Engineer: The target is cytidine deaminase from Algoriphagus: MSKKIKIEAEFEELAWEELTIEEQQLMMRARKVSESAYAPYSDFHVGAAVRLESGEILQSSNQENVSFPVGVCAERLVLGYAGANFPDLAVKEIAIVARRKGEEIWAGVSPCGLCRQTINEMEMRFNRPISILIQNPDGSVFRFQGIQTLLPFKFDDLNA

The starting design is an 85-residue minibinder: GIKIKARLKGNIVIADVEFNGKKTELTLDFQKEGKNLITEIDDIGDFTEEEVKVVHLYLYFALDDVYAKYDVEPEDEVEFSREFN

Co-folded model of the target and the binder:
């Protein structure tokens, strides 16, 4: 018997002032930690901050390596730390920001495939979606509720 | 784990999927209406709706990698495969 289903995903685009104070705090921590990124090969400084269910905030930045597979993105680093050091606490939220060194404007950069899989694993581990906040260049913030709603930006080009 | 062998053309993916001891061919039509991404999936075989949602998510991961690595034009047909544990 043939069966057809339909899957929909929708994300939010919020002005900075529409974020909760807690979300703003998390975004600012991600922005701050991006300043310590080690990115001599890409020049792209990425910061990530997570809030645990305890309320504690953890943060990290990308650390590149001349051997590309050895490098680690900000999201993988902070989520790995959370899992290792707070193994019984779920991650509630992750904020991700990126920009080129020396630029004032934040880039709208989505997590790479490895980072997406890392987020998905954390959601499965605690059976709980993670709220994902991504800084856009126009000052707005995308909010995604769970990794399943995090769209590949390139899908915008498929429907000419 | 999930095993996917698929081809992409335009908005259409045809995927041979093995998951939870089940194997079927899915046809996925990816649509976008503003901020709403809609995927219509035909003939899910023995998969439950929840299993199809999982497959759909991992297919997004695979497609994101394809678009990150290749300059795909709408008329191109791209074959790919992925295995997730």
């Amino acid at each position: 018997m043939s069966k057809k289903i339909k899957i929909e995903a929708e994300f939010e685009e919020l002005a900075w002032e529409e974020l909760t104070i807690e979300e703003q705090q998390l975004m600012m921590r991600a922005r701050k930690v991006s300043e310590s990124a080690y990115a001599p090969y890409s020049d792209f400084h990425v910061g990530a901050a997570v809030r645990l269910e305890s309320g504690e905030i953890l943060q990290s930045s990308n650390q590149e390596n001349v051997s590309f597979p050895v490098g680690v993105c900000a999201e993988r680093l902070v989520l790995g730390y959370a899992g290792a050091n707070f193994p019984d606490l779920a991650v509630k939220e992750i904020a991700i920001v990126a920009r080129r060194k020396g630029e004032e404007i934040w880039a709208g950069v989505s997590p790479c495939g490895l980072c997406r899989q890392t987020i998905n694993e954390m959601e499965m581990r605690f059976n709980r979606p993670i709220s994902i906040l991504i800084q856009n260049p126009d000052g707005s913030v995308f909010r995604f509720q769970g990794i399943q709603t995090l769209l590949p930006f390139k899908f915008d080009d498929l429907n000419a | 784990g999930i095993k996917i062998k698929a081809r992409l053309k335009g908005n259409i993916v045809i995927a041979d999927v093995e998951f939870n001891g089940k194997k079927t061919e899915l046809t996925l039509d990816f649509q976008k209406e503003g901020k709403n991404l809609i995927t219509e999936i035909d003939d899910i075989g023995d998969f439950t709706e929840e299993e199809v949602k999982v497959v759909h998510l991992y297919l997004y991961f695979a497609l994101d990698d394809v678009y990150a690595k290749y300059d795909v034009e709408p008329e191109d047909e791209v074959e790919f495969s992925r295995e997730f544990n």

How does it sit on the target?

Analyst: Every structure and effect on binding here is a computed estimate, plausible but unmeasured. The binder's fourth strand pairs with a target strand, with backbone hydrogen bonds from Leu37, Thr39 and Ile41 to target Ala9, Ile7 and Ile5. Its first helix runs from target Ile5 and Ile7 across to Arg116, Gln117, Asn120 and the loop around Pro152.

Engineer: How does K35Y+D43L+I44T fare?

Analyst: It is computed to be unfavorable. In the parent, the best design so far, Lys35 forms a salt bridge with target Glu13, while Asp43 and Ile44 make backbone bonds to target Lys3. The variant has no reliable placement, so no single loop change can be blamed.

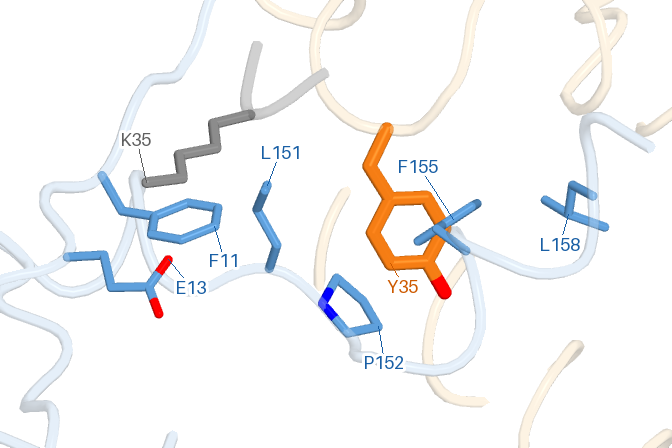
K35Y is laid onto the parent's pose near target Phe11 and Glu13, with the old side chain gray, the new one orange and target residues blue. Here and below, any dashes link polar atoms that lie close in one sampled model; a bond that most other predictions lack is treated as absent in the text.

Engineer: And K35W alone?

Analyst: That is predicted to diminish binding. Binder Lys35 lies against target Phe11 as well as pairing with Glu13, and with tryptophan the docking becomes uncertain. A bulky aromatic may fit this loop poorly, which would agree with the tyrosine trial.

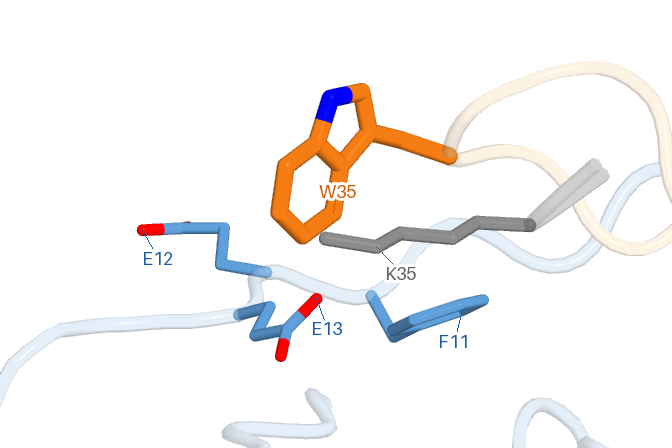
K35W is shown with target Phe11, Glu12 and Glu13.

Engineer: What does K32N do?

Analyst: It is level with the parent by the score and is not kept. Binder Lys32, on the third strand, has a salt bridge to target Asp156, whereas asparagine finds no lasting partner. Gains elsewhere, including binder Leu63 against target Pro152, may compensate.

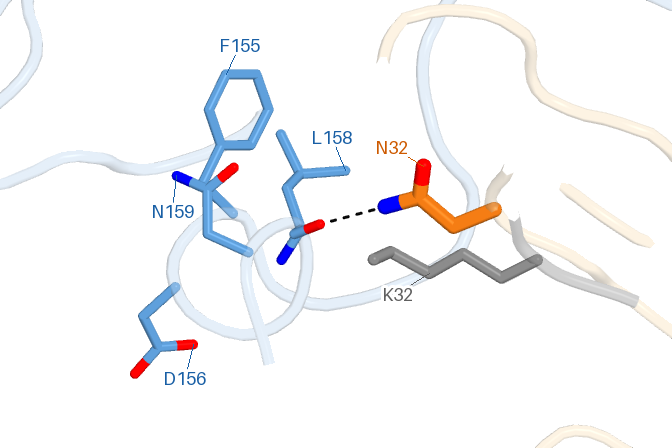
K32N is shown with target Phe155, Asp156 and Leu158.

Engineer: What about L57H+Y60I+L63V in the helix?

Analyst: The set is expected to hurt. Binder Leu57 covers target Ile147 and Gln148, Tyr60 meets target Pro152, and Leu63 meets target Phe155. Reshaping so much hydrophobic surface may spoil the fit, but the variant offers no dependable pose to check.

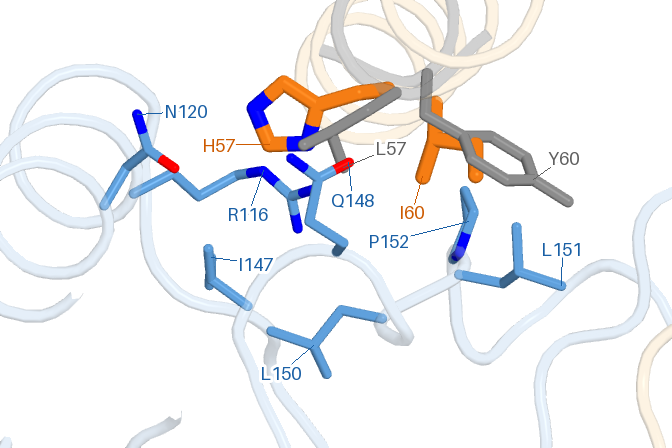
Y60I and L57H are shown with target Ile147, Gln148 and Pro152.

Engineer: And K32L+D42L+E49G?

Analyst: This trial is inferior by the score. The original binder residues touch target Asp156, Lys4 and Ile5, respectively. Leucine cannot keep the salt bridge at 32, and glycine may loosen the helix, though the variant's placement is too uncertain to tell.

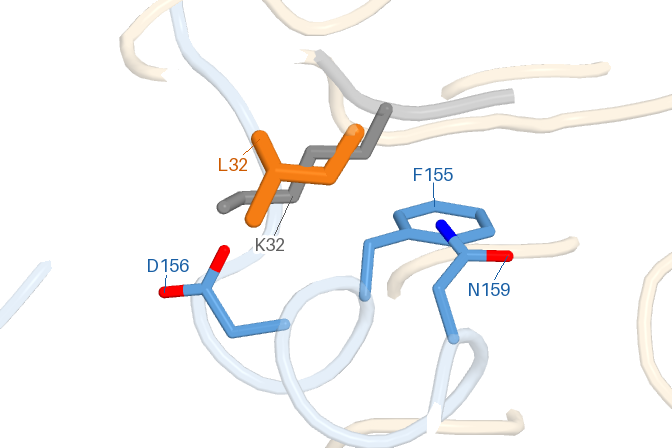
K32L is laid onto the parent's pose near target Phe155 and Asp156.

Engineer: How does L37G+D43E+E49W compare?

Analyst: It is computed to be unfavorable, with no settled docking, so the start remains the parent. Binder Leu37 bonds to target Ala9 through its backbone and rests its side chain on target Leu151. Glycine removes that side chain and favors strands less, a plausible cause that the other changes obscure.

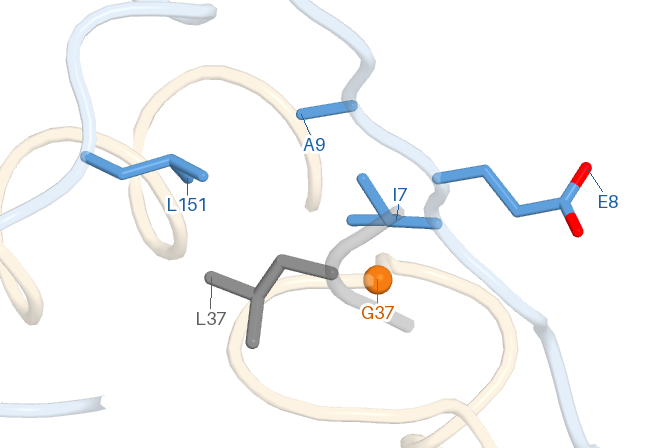
L37G is laid onto the parent's pose near target Ala9 and Leu151.

Engineer: What happens with H56F?

Analyst: The change is computed to be neutral, and histidine stays. Either ring on the binder's helix lies against target Ile7. Binder Tyr60 gains contact with target Leu150 while Ile41 loses its packing on the target strand, so the shifts may cancel.

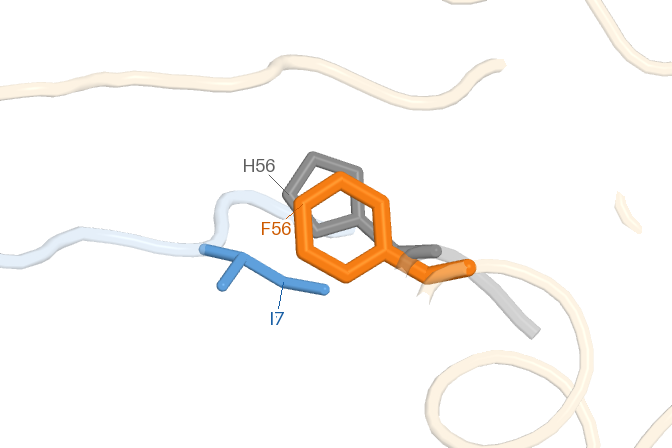
H56F is shown with target Ile7.

Engineer: And Y60S?

Analyst: It is predicted to boost binding greatly and becomes the parent. Serine on the binder's helix still touches target Pro152, as tyrosine does. In addition, binder Phe30 now reaches target Pro152, Lys32 reaches target Leu158, and Leu37 reaches target Phe153. The smaller side chain probably lets this stretch of the target settle closer.

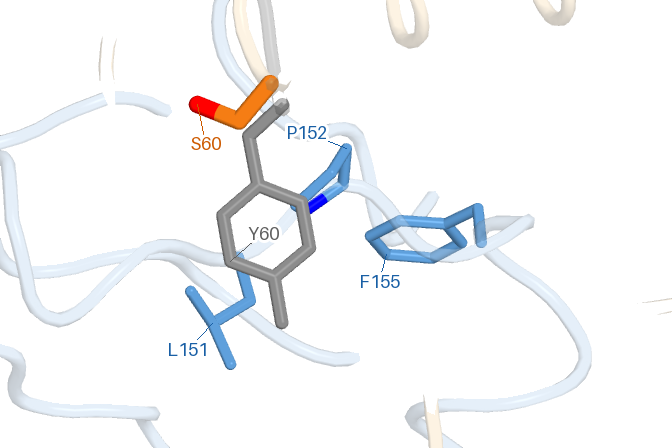
Y60S is shown with target Leu151, Pro152 and Phe155.

Engineer: What comes of N36T+L57N+D64A?

Analyst: The variant is superior by the score, and all three changes carry forward. Binder Thr36 rests on target Glu10, where asparagine only grazes the target strand. Asn57 trades packing on target Ile147 and Gln148 for a hydrogen bond to Asn120. Ala64 stays against target Arg116 but gives up aspartate's salt bridge to it and a hydrogen bond to target Gly113. Threonine suits strands and alanine suits helices, which may contribute, but no change is isolated.

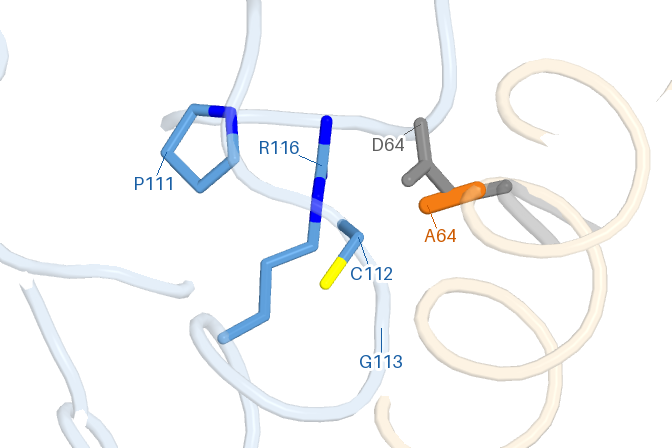
D64A is shown with target Cys112, Gly113 and Arg116.

Engineer: How about G34V+T36K+H56F?

Analyst: Together they are expected to hurt. Binder Lys36 adds salt bridges to target Glu8 and Glu10, and Phe56 keeps the contact with target Ile7. However, Val34 finds no steady partner, and binder Lys32 loses target Phe11, Leu158 and Ala160. The binder's loop may need glycine's flexibility.

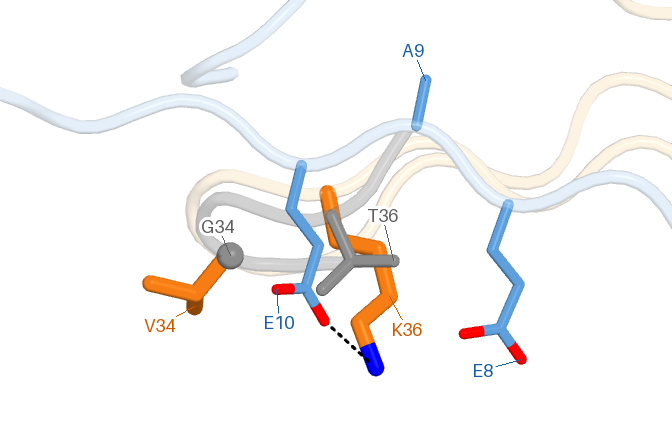
T36K and G34V are shown with target Glu8, Ala9 and Glu10.

Engineer: And S60F?

Analyst: By the score it is far inferior. Phenylalanine touches target Leu151 as well as Pro152, but binder Phe30 loses that proline and Lys32 loses target Phe11 and Phe153. As with tyrosine, a large ring here seems to hold the target loop away from its other partners.

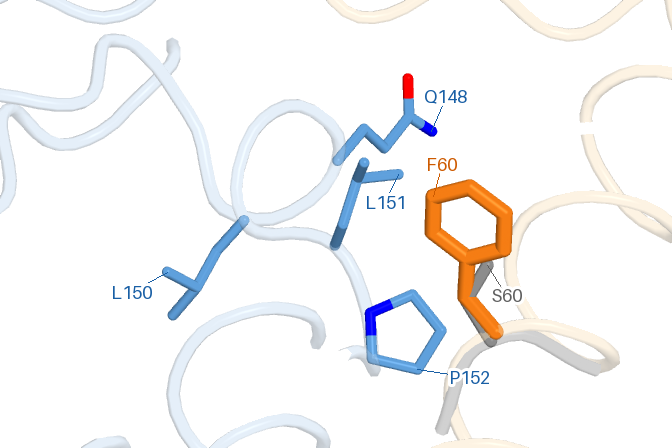
S60F is shown with target Leu150, Leu151 and Pro152.

Engineer: What does T36H+E40I+F61L give?

Analyst: It is predicted to diminish binding. Binder His36 still meets target Glu10, and position 40 remains peripheral. Leu61 keeps target Gln117 and Asn120 but exchanges Arg116 for Leu151, which binder Leu37 loses. Phenylalanine may cover the target helix better, though this trial cannot single it out.

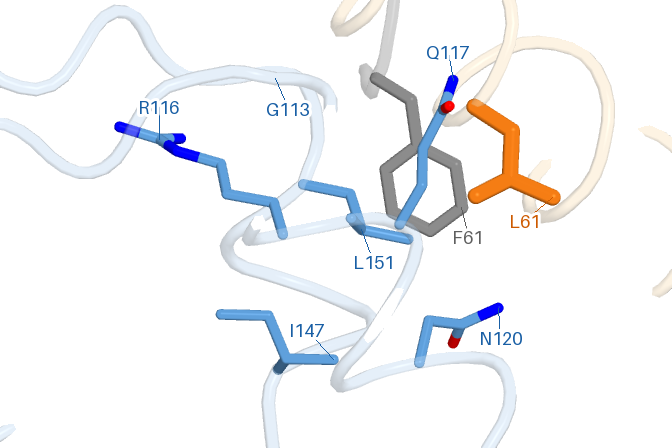
F61L is shown with target Arg116, Gln117, Asn120 and Leu151.

Engineer: And K32V+T36S+L37N?

Analyst: The score puts it about even, so the parent stands. Binder Val32 lies on target Phe11, Leu151 and Phe153, and Ser36 hydrogen-bonds to target Glu8. Asn37 keeps the strand pairing and bonds to the backbone of target Thr149, but loses Phe153 and Leu158. New polar contacts may offset lost packing.

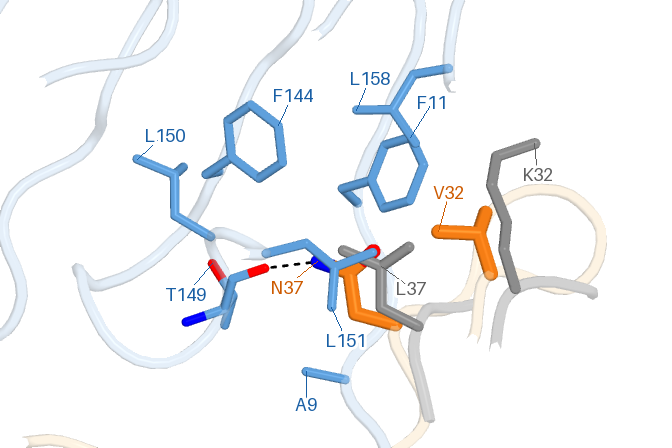
L37N and K32V are shown with target Phe11, Thr149 and Leu151.

Engineer: Where does L37V+I41Y+S60N land?

Analyst: It is computed to be strongly unfavorable. In the parent, Leu37 nestles among target Phe11, Leu151, Phe153 and Leu158, Ile41 pairs with target Ile5, and Ser60 meets target Pro152. Shortening the first while enlarging the others may disrupt the fit, but no trustworthy pose remains to show how.

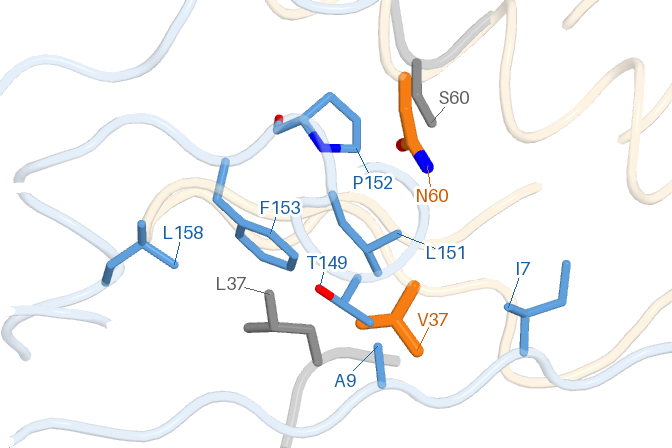
L37V and S60N are laid onto the parent's pose near target Leu151, Pro152 and Phe153.

Engineer: What about F30L+K35N+N57L?

Analyst: This set is expected to help and becomes the parent. Binder Leu30 keeps phenylalanine's contacts with target Pro152 and Phe153. Asn35 retains the backbone bond to target Phe11 without the Glu13 salt bridge, suggesting that the charge is dispensable here. Leu57 leaves target Asn120 and returns to Ile147 and Gln148, where a nonpolar side chain plausibly fits better. The credit belongs to the set.

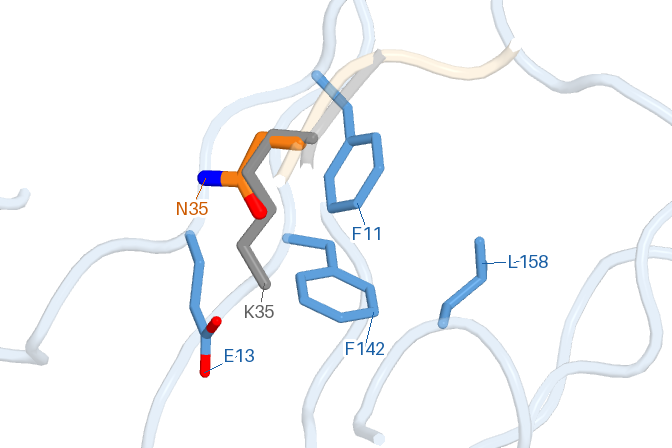
K35N is shown with target Phe11 and Glu13.

Engineer: And I38V+E49F+H56Y?

Analyst: That trial is inferior by the score. Binder Val38 still touches target Lys6 and Glu8, Phe49 still touches target Ile5, and Tyr56 adds target Pro152. Binder Asp43 loses target Ser2, but the contacts do not clearly explain the result.

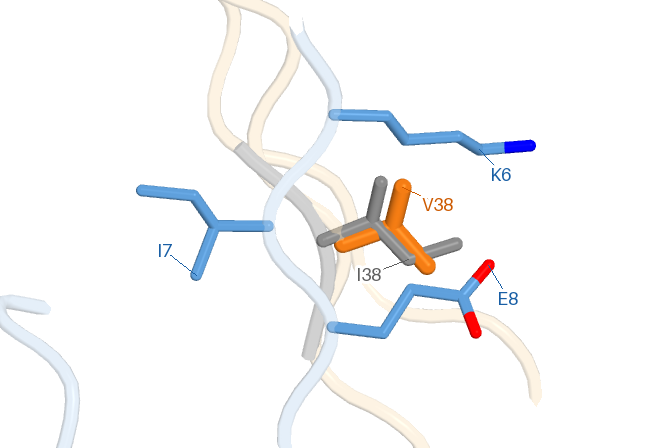
I38V is shown with target Lys6, Ile7 and Glu8.

Engineer: How does L30K fare?

Analyst: It is predicted to diminish binding. Lysine keeps leucine's contacts with target Pro152 and Phe153 and adds a hydrogen bond to the proline's backbone. Meanwhile, binder Ile41 loses packing on target Ile5, and Ile44 loses its backbone bond to target Lys3. Placing a charge against nonpolar rings may cost more than the new bond returns.

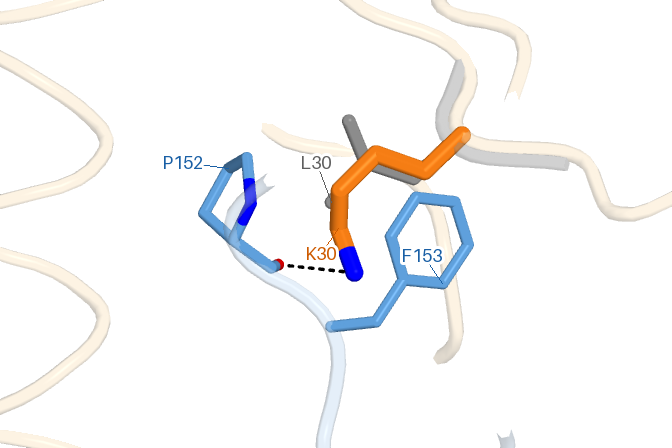
L30K is shown with target Pro152 and Phe153.

Engineer: And K32I+T36S+I38V?

Analyst: The combination is computed to be unfavorable. Binder Ile32 adds packing on target Phe153 and Asp157 but lacks lysine's hydrogen bond to target Ala160. Ser36 only brushes target Glu10, where threonine rests against it, and Val38 keeps isoleucine's partners. Trimming two strand side chains may leave a looser fit.

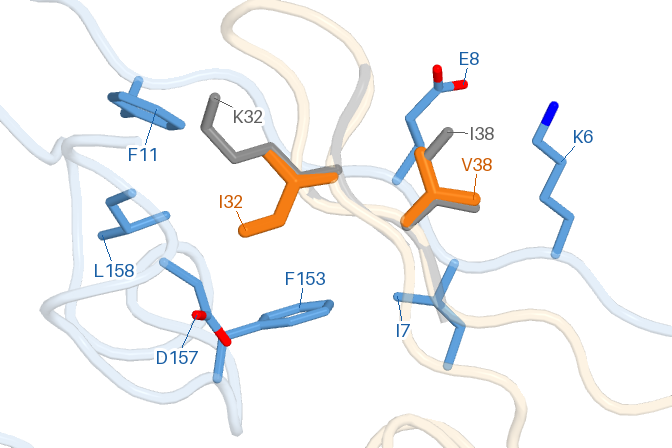
I38V and K32I are shown with target Lys6, Glu8, Phe153 and Leu158.

Engineer: Which design ranks highest overall?

Analyst: The one carrying F30L+K35N+N36T+Y60S+D64A, with Leu57 restored. It is far superior to the start by the score, and its interface is predicted with confidence: GIKIKARLKGNIVIADVEFNGKKTELTLDLQKEGNTLITEIDDIGDFTEEEVKVVHLYLSFALADVYAKYDVEPEDEVEFSREFN

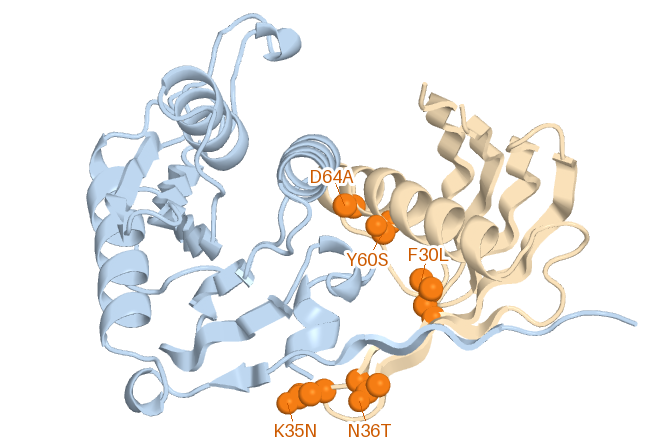
The whole final complex is shown with the target pale blue, the binder pale orange and side chains that differ from the start as orange spheres.

Engineer: What does this target want from a binder?

Analyst: The predictions favor backbone pairing from binder positions 35, 37, 39, 41 and 44 to target Phe11, Ala9, Ile7, Ile5 and Lys3. Beside it, they favor nonpolar packing: binder Leu37 among target Phe11, Leu151, Phe153 and Leu158, Leu30 on target Pro152 and Phe153, Leu57 on target Ile147, and Phe61 across target Arg116, Gln117 and Asn120.

The clearest preference is for a small side chain, serine, at binder position 60, facing target Pro152. Binder Asn35, Thr36 and Ala64 are favored only as members of sets, and Asn37 is tolerated in one combination. The predictions disfavor aromatic rings at 60, tryptophan at 35 and lysine at 30, and, less certainly, glycine or valine at 37.